The target was a DsrE family protein from Levilactobacillus, with this sequence: MKLGVILESKDPETVWNALRFGVAGLEAGHAVHLFLMGGGVELATAGNARYDVTGELTRFETAGGTVLACGTCLKNRHLPSSPDCPAGTMTDCVDLVVWADKTVTF

Its site combined helices, strands and adjoining loops, where charged side chains lay beside small residues and nonpolar patches. The binder was an antibody Fv, which started as: VH: EVQLVQSGAEVKKPGESLKISCKGSGYIFDSDVFGWVRQMPGKGLEWMGMIFLYDSITRYSPSFQGQVTISADKSITTAYLQWSSLKASDTAMYYCARNGVGGSGRPGDPWGQGTLVTVSS VL: DIVMTQTPLSSPVTLGQPASISCRSSQSFQNKAEALLISWLQQRPGQPPRLLIYKLSYRLSGVPDRFSGSGAGTDFTLKISRVEAEDVGVYYCMQSLQGRPTFGGGTKVEIK

In silico complex, binder last:
């Protein structure tokens, strides 16, 4: 199954659970694409000691998960695109939804 | 900077057991993943499997499932590759490699220096 | 498993000239997201492999800008804009779809 995940929040627990959801999907043999928009583009700095976002991101990507971040949302926050959050467009987000069998938003 | 240092070259006979190691030095995160890659003489690279350092979960290539055991000792940031019974066809260079935290899918940054394993009568 | 087929097997190049290495996958990497699972490695003679490019087009720190990666679907390319003597070695593409890495067979770059 193809799962599309949209993350709109920088809340540490929300980001952590979005990534845990992605990891579980990948481990179950699904393909998982993650698109970041709004606060979600701050994913790389969202974690803390209680919610290890960095660790879950590593698991997600190592298991074959992918991440794209809304370029406009990055620009509005004066954040650069990076390998952690490669920039994409809203067209890429639509492409994710069209590709997916199911979509989930966090 | 992070370095991966592998154990020294091994000369073995068929049927013998072997355990080789890959020790990380420098800053190693709990979420780091260590992978093992085989390179047979004059051939390309073959992914064997990996271990998640944090929880010791392993993932194997289908070609190597049941042929080797991958393990780790988190307390000394060391991954291991182990054979219970070596075959002559196991003669190869074996590399470890890290998928780095914060690098977000940087497979093989860095690589160890390699361990040459020779299995012959 | 996904088979990655590299061409050419050997690429003799005059110093200062470009080199282009192709990697073709047995399965399509759908849209921009899956293409991010493509990486390129360099193995200089007698050395371990070294990561050059990951997530399709991102150069690792310290990799010269004469190296570039691109592609989509089933077709991926590593380009060296001006080959230097230090670029001699074997280049491998690598894919990580489903968390199950596989490598291309390698392309030997050598100076002619």

All structures and effects described here are a model's predictions, plausible but untested by experiment. Numbering is sequential along each chain; binder residues carry VH or VL, and all others belong to the target.

The first mutant combined VH p.Gly102Lys in CDR-H3 with VL p.Leu36Trp in CDR-L1. The glycine had grazed Thr54, Thr58 and Asp84, while the leucine had rested against Leu68 and Pro86. Predicted binding was weaker, and the starting Fv remained the working design. No reliable pose emerged. Both mutations added bulk near the target, so crowding was plausible at either position.

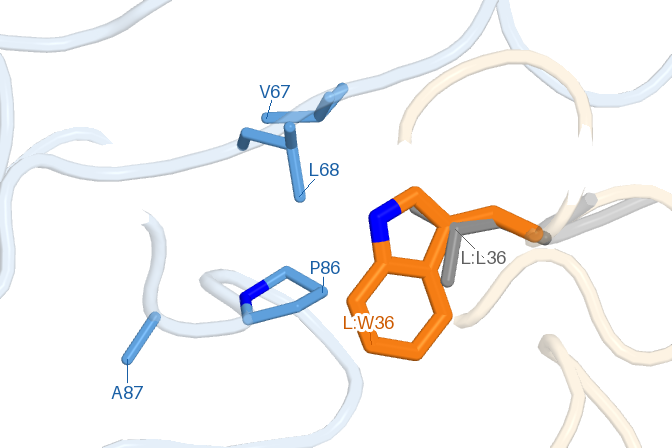
VL p.Leu36Trp is shown near Leu68 and Pro86, with the old side chain gray, the new one orange and target residues blue. These views use one predicted model apiece and draw its polar contacts as dashes; the description keeps to bonds found in a majority of the models.

VL p.Ala33Ser and VL p.Glu34Asp altered CDR-L1 neighbours that both lay against His33, the glutamate also forming a hydrogen bond to it. Predicted affinity was essentially unchanged, and neither was kept. The serine preserved the packing and the shorter aspartate the hydrogen bond, which probably explained the tolerance.

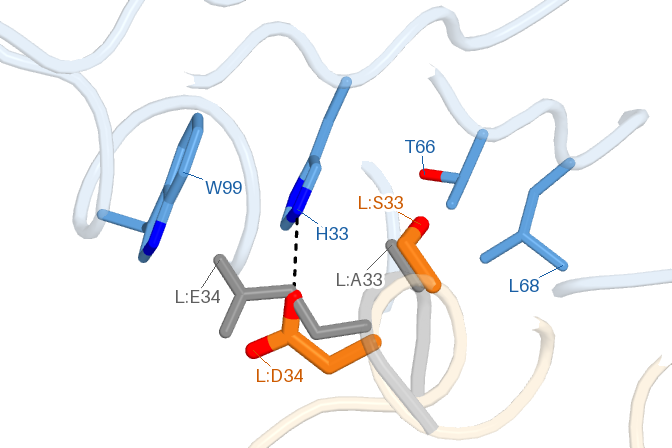
VL p.Ala33Ser and VL p.Glu34Asp appear with His33, Thr66, Leu68 and Trp99.

Next, VH p.Val33His in CDR-H1 was paired with VL p.Lys55Val in CDR-L2. The valine had touched Thr62; the lysine had formed a salt bridge with Glu61 and met Pro83 through packing and a backbone hydrogen bond. This mutant was a far poorer predicted binder and was dropped. Its complex could not be modelled with confidence. Valine could supply neither of the lysine's polar interactions, and histidine may have been too large beside Thr62, but the two effects were not separated.

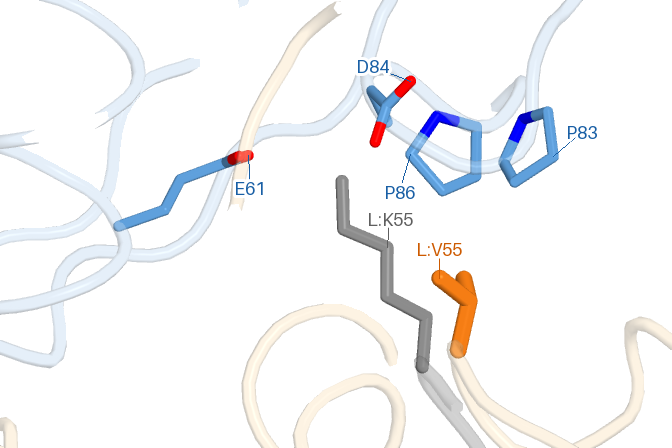
VL p.Lys55Val is drawn with Glu61, Pro83, Asp84 and Pro86.

VH p.Ile57Leu changed a CDR-H2 residue with no lasting target contact, and VL p.Tyr54Val replaced a framework ring that leaned on Pro83. Predicted affinity was much higher, and this became the working design. The leucine packed against Glu27, whereas the valine made no steady contact. Hydrogen bonds appeared from VH Arg59 to the Ala63 backbone, VH Arg106 to Thr58 and VL Tyr58 to Ser81, while others to Glu61 and Trp99 lapsed. Moving the side-chain branch outward may have helped leucine reach Glu27, or removing the ring may have let the interface resettle.

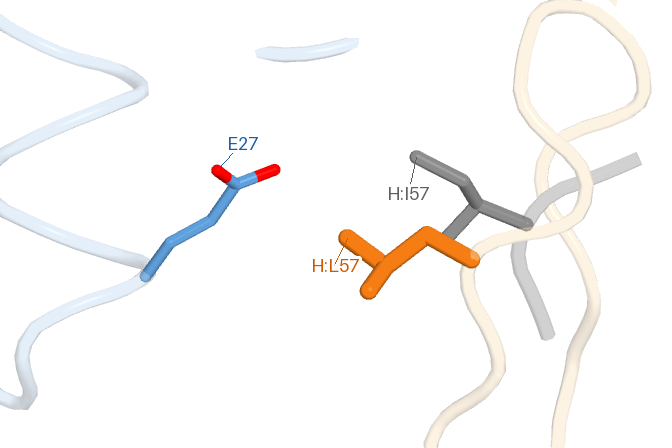
VH p.Ile57Leu is shown beside Glu27.

On that background came VH p.Phe29Ser, at a CDR-H1 position without steady target contact, and VH p.Tyr54Arg, whose CDR-H2 tyrosine had lain against Arg59. The pair was expected to enhance affinity, and both were carried forward. The serine remained out of contact, but the arginine formed a salt bridge with Glu56. That charge pairing was the likelier cause, although an effect of the serine on loop shape could not be excluded.

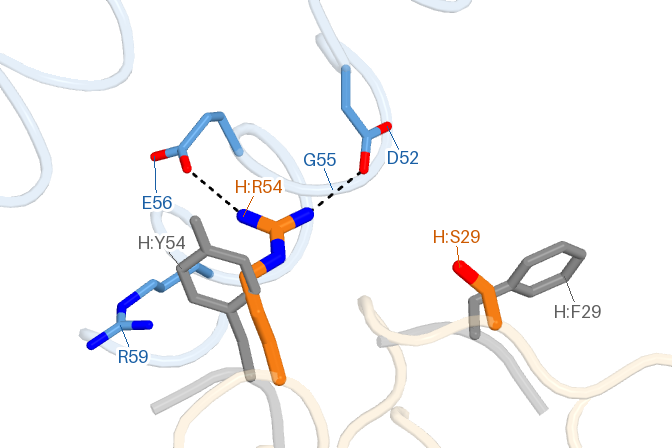
VH p.Tyr54Arg and VH p.Phe29Ser appear with Asp52, Gly55, Glu56 and Arg59.

VH p.Asn99Thr in CDR-H3 accompanied VL p.Gly99Trp in CDR-L3. The asparagine had only brushed Thr58, and the glycine had shared a backbone hydrogen bond with Ala63. Predicted affinity was lower, so the working design stood. Tryptophan retained that bond and added packing on Glu27 and Ala63, while threonine stayed marginal. Despite some gains elsewhere, VH Ser104 and VH Arg106 lost their hydrogen bonds to Thr62 and Thr58, suggesting that one or both mutations had disturbed CDR-H3.

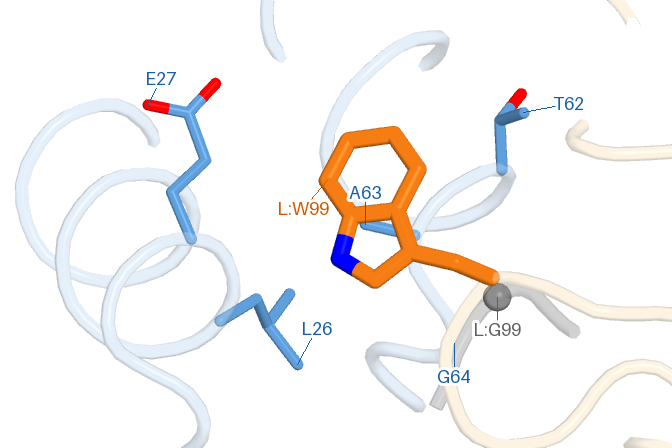
VL p.Gly99Trp is drawn near Leu26, Glu27 and Ala63.

Another mutant joined VH p.Asp30Thr, at a CDR-H1 position lacking a stable partner, to VL p.Ala33Ser, where alanine touched His33. Predicted binding stayed about the same, and the pair was set aside. The threonine found no partner either and the serine still met His33, consistent with an undisturbed interface.

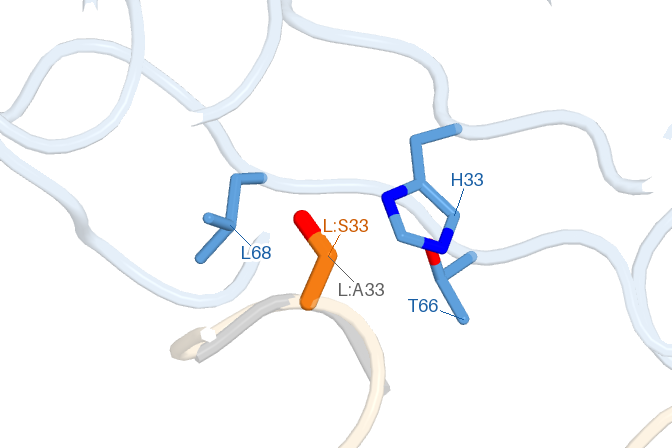
VL p.Ala33Ser is shown with His33, Thr66 and Leu68.

VL p.Ala33Ser, beside His33, was also combined with VH p.Leu57Tyr, whose leucine now only skimmed Glu27 and Arg59. No appreciable change in affinity was expected, and neither was retained. The serine kept its contact, the tyrosine packed against Glu27, and VH Arg59 regained its bond to the Ala63 backbone. There seemed to be room for a ring here, but little reward for one.

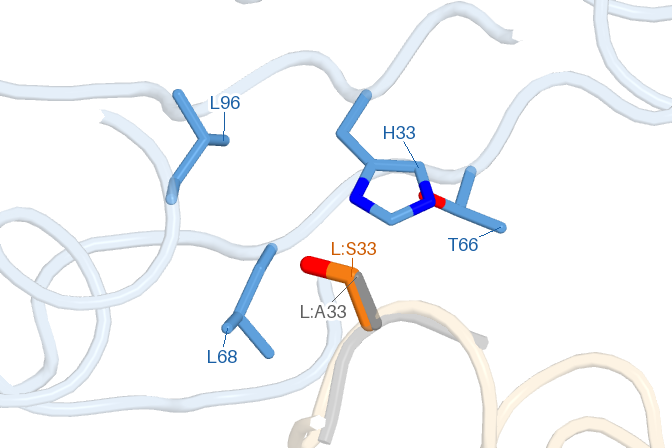
VL p.Ala33Ser appears among His33, Thr66, Leu68 and Leu96.

Within CDR-L1, VL p.Gln30Tyr replaced a residue lying on Trp99, and VL p.Asn31Val one that scarcely reached His33 and Trp99. The mutant was a comparable predicted binder and was not adopted. Valine packed against Asp95 and Trp99, but tyrosine held no steady contact. Nearby VL residues gained contacts while VH Ser104 lost its bond to Thr62, so gains and losses may have cancelled.

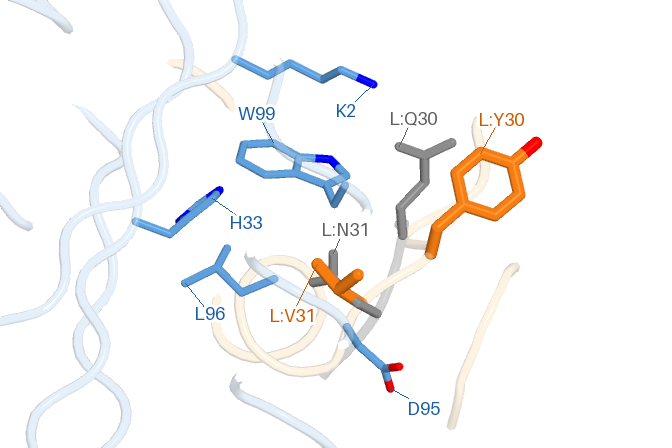
VL p.Asn31Val and VL p.Gln30Tyr are shown near His33, Asp95 and Trp99.

VH p.Ser31Thr and VL p.Ala33Gly respectively added and removed a methyl group. The CDR-H1 serine had hydrogen-bonded to Asp52 and sat against Gly55; the alanine had touched His33. Together they were expected to reduce affinity and were discarded. Threonine kept the Gly55 contact without the hydrogen bond, and glycine hardly reached His33. Either loss could have mattered, as could the greater backbone freedom of glycine.

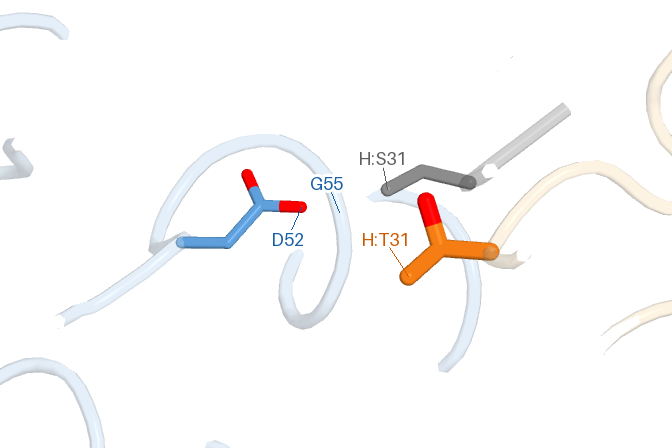
VH p.Ser31Thr is drawn with Asp52 and Gly55.

In CDR-H2, VH p.Phe52Tyr modified a ring resting on Arg59 and Thr62, while VH p.Asp55Asn neutralized a salt-bridge partner of Arg59. Weaker binding was predicted, and the working design was unchanged. Tyrosine packed against Arg59 but no longer Thr62, and asparagine made only glancing contacts. The lost charge pair was a likely cost, and the added hydroxyl may also have displaced the ring.

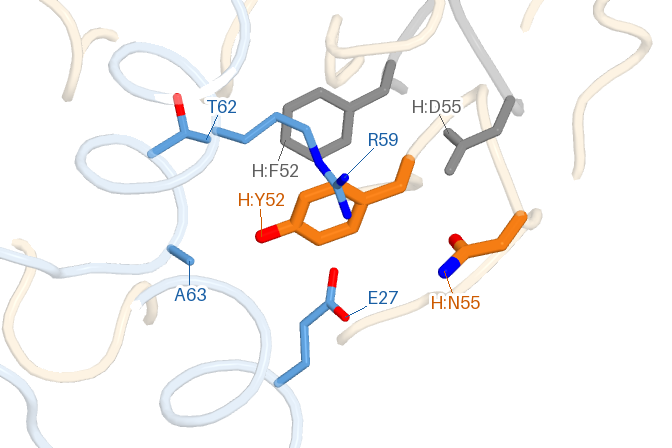
VH p.Phe52Tyr and VH p.Asp55Asn appear with Glu27, Arg59, Thr62 and Ala63.

VH p.Arg106Lys exchanged the CDR-H3 arginine hydrogen-bonded to Thr58, alongside VL p.Gln30Tyr at the contact with Trp99. Predicted affinity held roughly level, and neither went forward. Lysine packed against Thr58 without the bond, tyrosine this time lay on Trp99, and VL Lys32 gained a salt bridge with Asp92. The arginine's bond thus appeared dispensable or compensated.

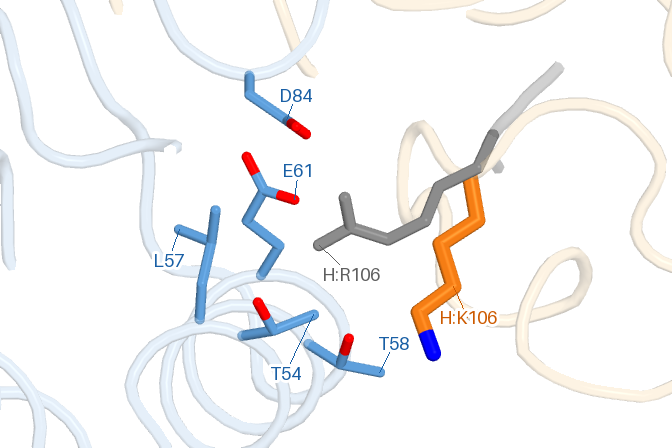
VH p.Arg106Lys is shown near Thr58, Glu61 and Asp84.

VH p.Val33Ala trimmed the side chain against Thr62, and VL p.Glu34Thr shortened one against His33. The result was a better predicted binder, which became the working design. Alanine only grazed Thr62, but threonine packed on both His33 and Trp99. VL Ala33 and VL Leu36 gained contacts with Thr66, and VH Phe52 reached Ala63. The smaller residues may have allowed closer seating, though neither could be credited alone.

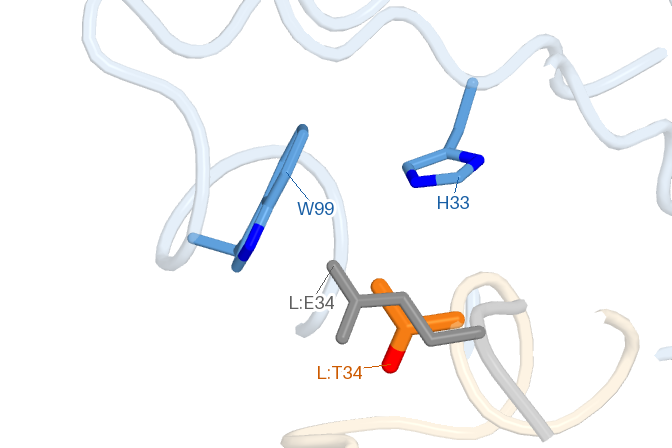
VL p.Glu34Thr is drawn with His33 and Trp99.

From there, VH p.Arg54Ser was combined with VH p.Asn99His. The arginine had paired with Glu56 while lying against the like-charged Arg59; the asparagine had brushed Thr58 and Thr62. Predicted affinity was lower, and both were rejected. Serine hydrogen-bonded to Arg59, and histidine remained peripheral. Relieving the repulsion apparently did not repay the lost salt bridge, although replacing VH Asn99 might itself have been costly.

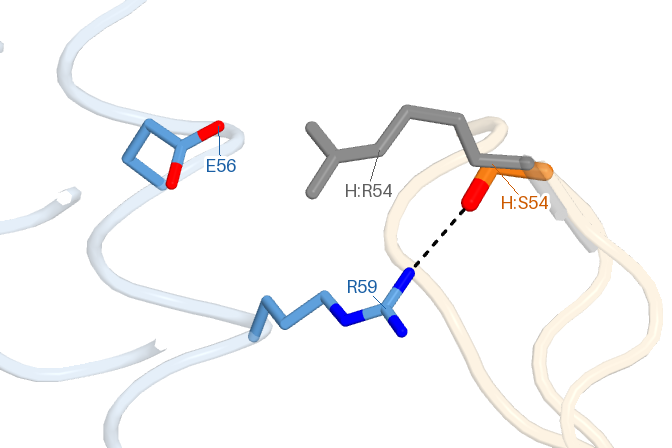
VH p.Arg54Ser appears beside Glu56 and Arg59.

VH p.Asp32Glu lengthened a CDR-H1 residue at the fringe of Thr58, while VL p.Thr34Phe replaced the threonine against His33 and Trp99. Predicted binding was weaker, and the pair was not kept. Glutamate stayed marginal and phenylalanine touched both target rings, but VL Gln30 left Trp99 and the recently gained Thr66 contacts disappeared. The bulky ring may have pushed CDR-L1 outward, in keeping with the tolerance of compact aspartate and threonine and of flexible glutamate there.

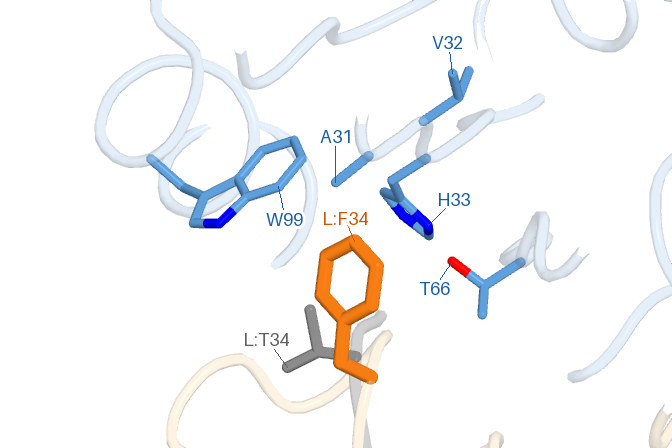
VL p.Thr34Phe is shown with His33, Thr66 and Trp99.

The best design overall carried VH p.Phe29Ser, VH p.Val33Ala, VH p.Tyr54Arg, VH p.Ile57Leu, VL p.Glu34Thr and VL p.Tyr54Val. Its predicted affinity was far higher than that of the starting Fv, and its interface was modelled with confidence. Its sequence was: VH: EVQLVQSGAEVKKPGESLKISCKGSGYISDSDAFGWVRQMPGKGLEWMGMIFLRDSLTRYSPSFQGQVTISADKSITTAYLQWSSLKASDTAMYYCARNGVGGSGRPGDPWGQGTLVTVSS VL: DIVMTQTPLSSPVTLGQPASISCRSSQSFQNKATALLISWLQQRPGQPPRLLIVKLSYRLSGVPDRFSGSGAGTDFTLKISRVEAEDVGVYYCMQSLQGRPTFGGGTKVEIK

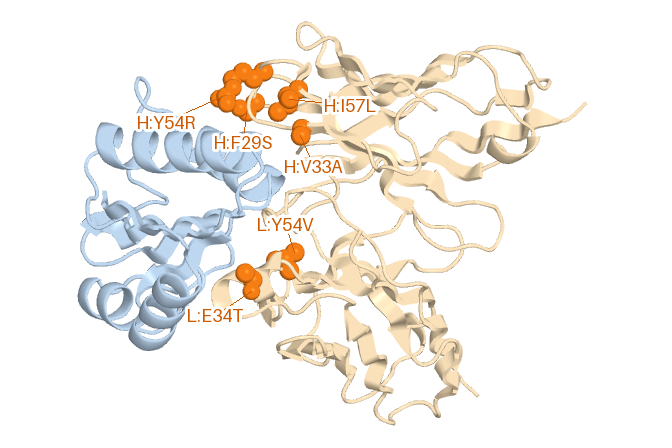
The whole final complex is shown with the target pale blue, the binder pale orange and side chains that differ from the start as orange spheres.

Along the helix bearing Glu56, Arg59 and Glu61, the predictions favored complementary charges, supplied respectively by VH Arg54, VH Asp55 and VL Lys55. Nonpolar VH Met50 and VH Phe52 covered Thr62, with a small residue at VH position 33 nearby and VH Ser31 against Gly55. Leucine or tyrosine at VH position 57 suited Glu27, in designs that also had valine at VL position 54. Across the strands and loops, the favored surface placed compact VL Ala33 and VL Thr34 against His33, VL Leu36 on Leu68 and Pro86, and VL Tyr58 on Pro83 and Pro86.

Because mutations came in pairs, the warnings remained inferences. The predictions disfavored mutants that removed those complementary charges, replaced VH Asn99, stripped the side chain from VL position 33, or put bulky residues at VH positions 33 and 102 or VL positions 34, 36 and 99. On the whole they favored matched charges and modest, closely fitting side chains over added bulk.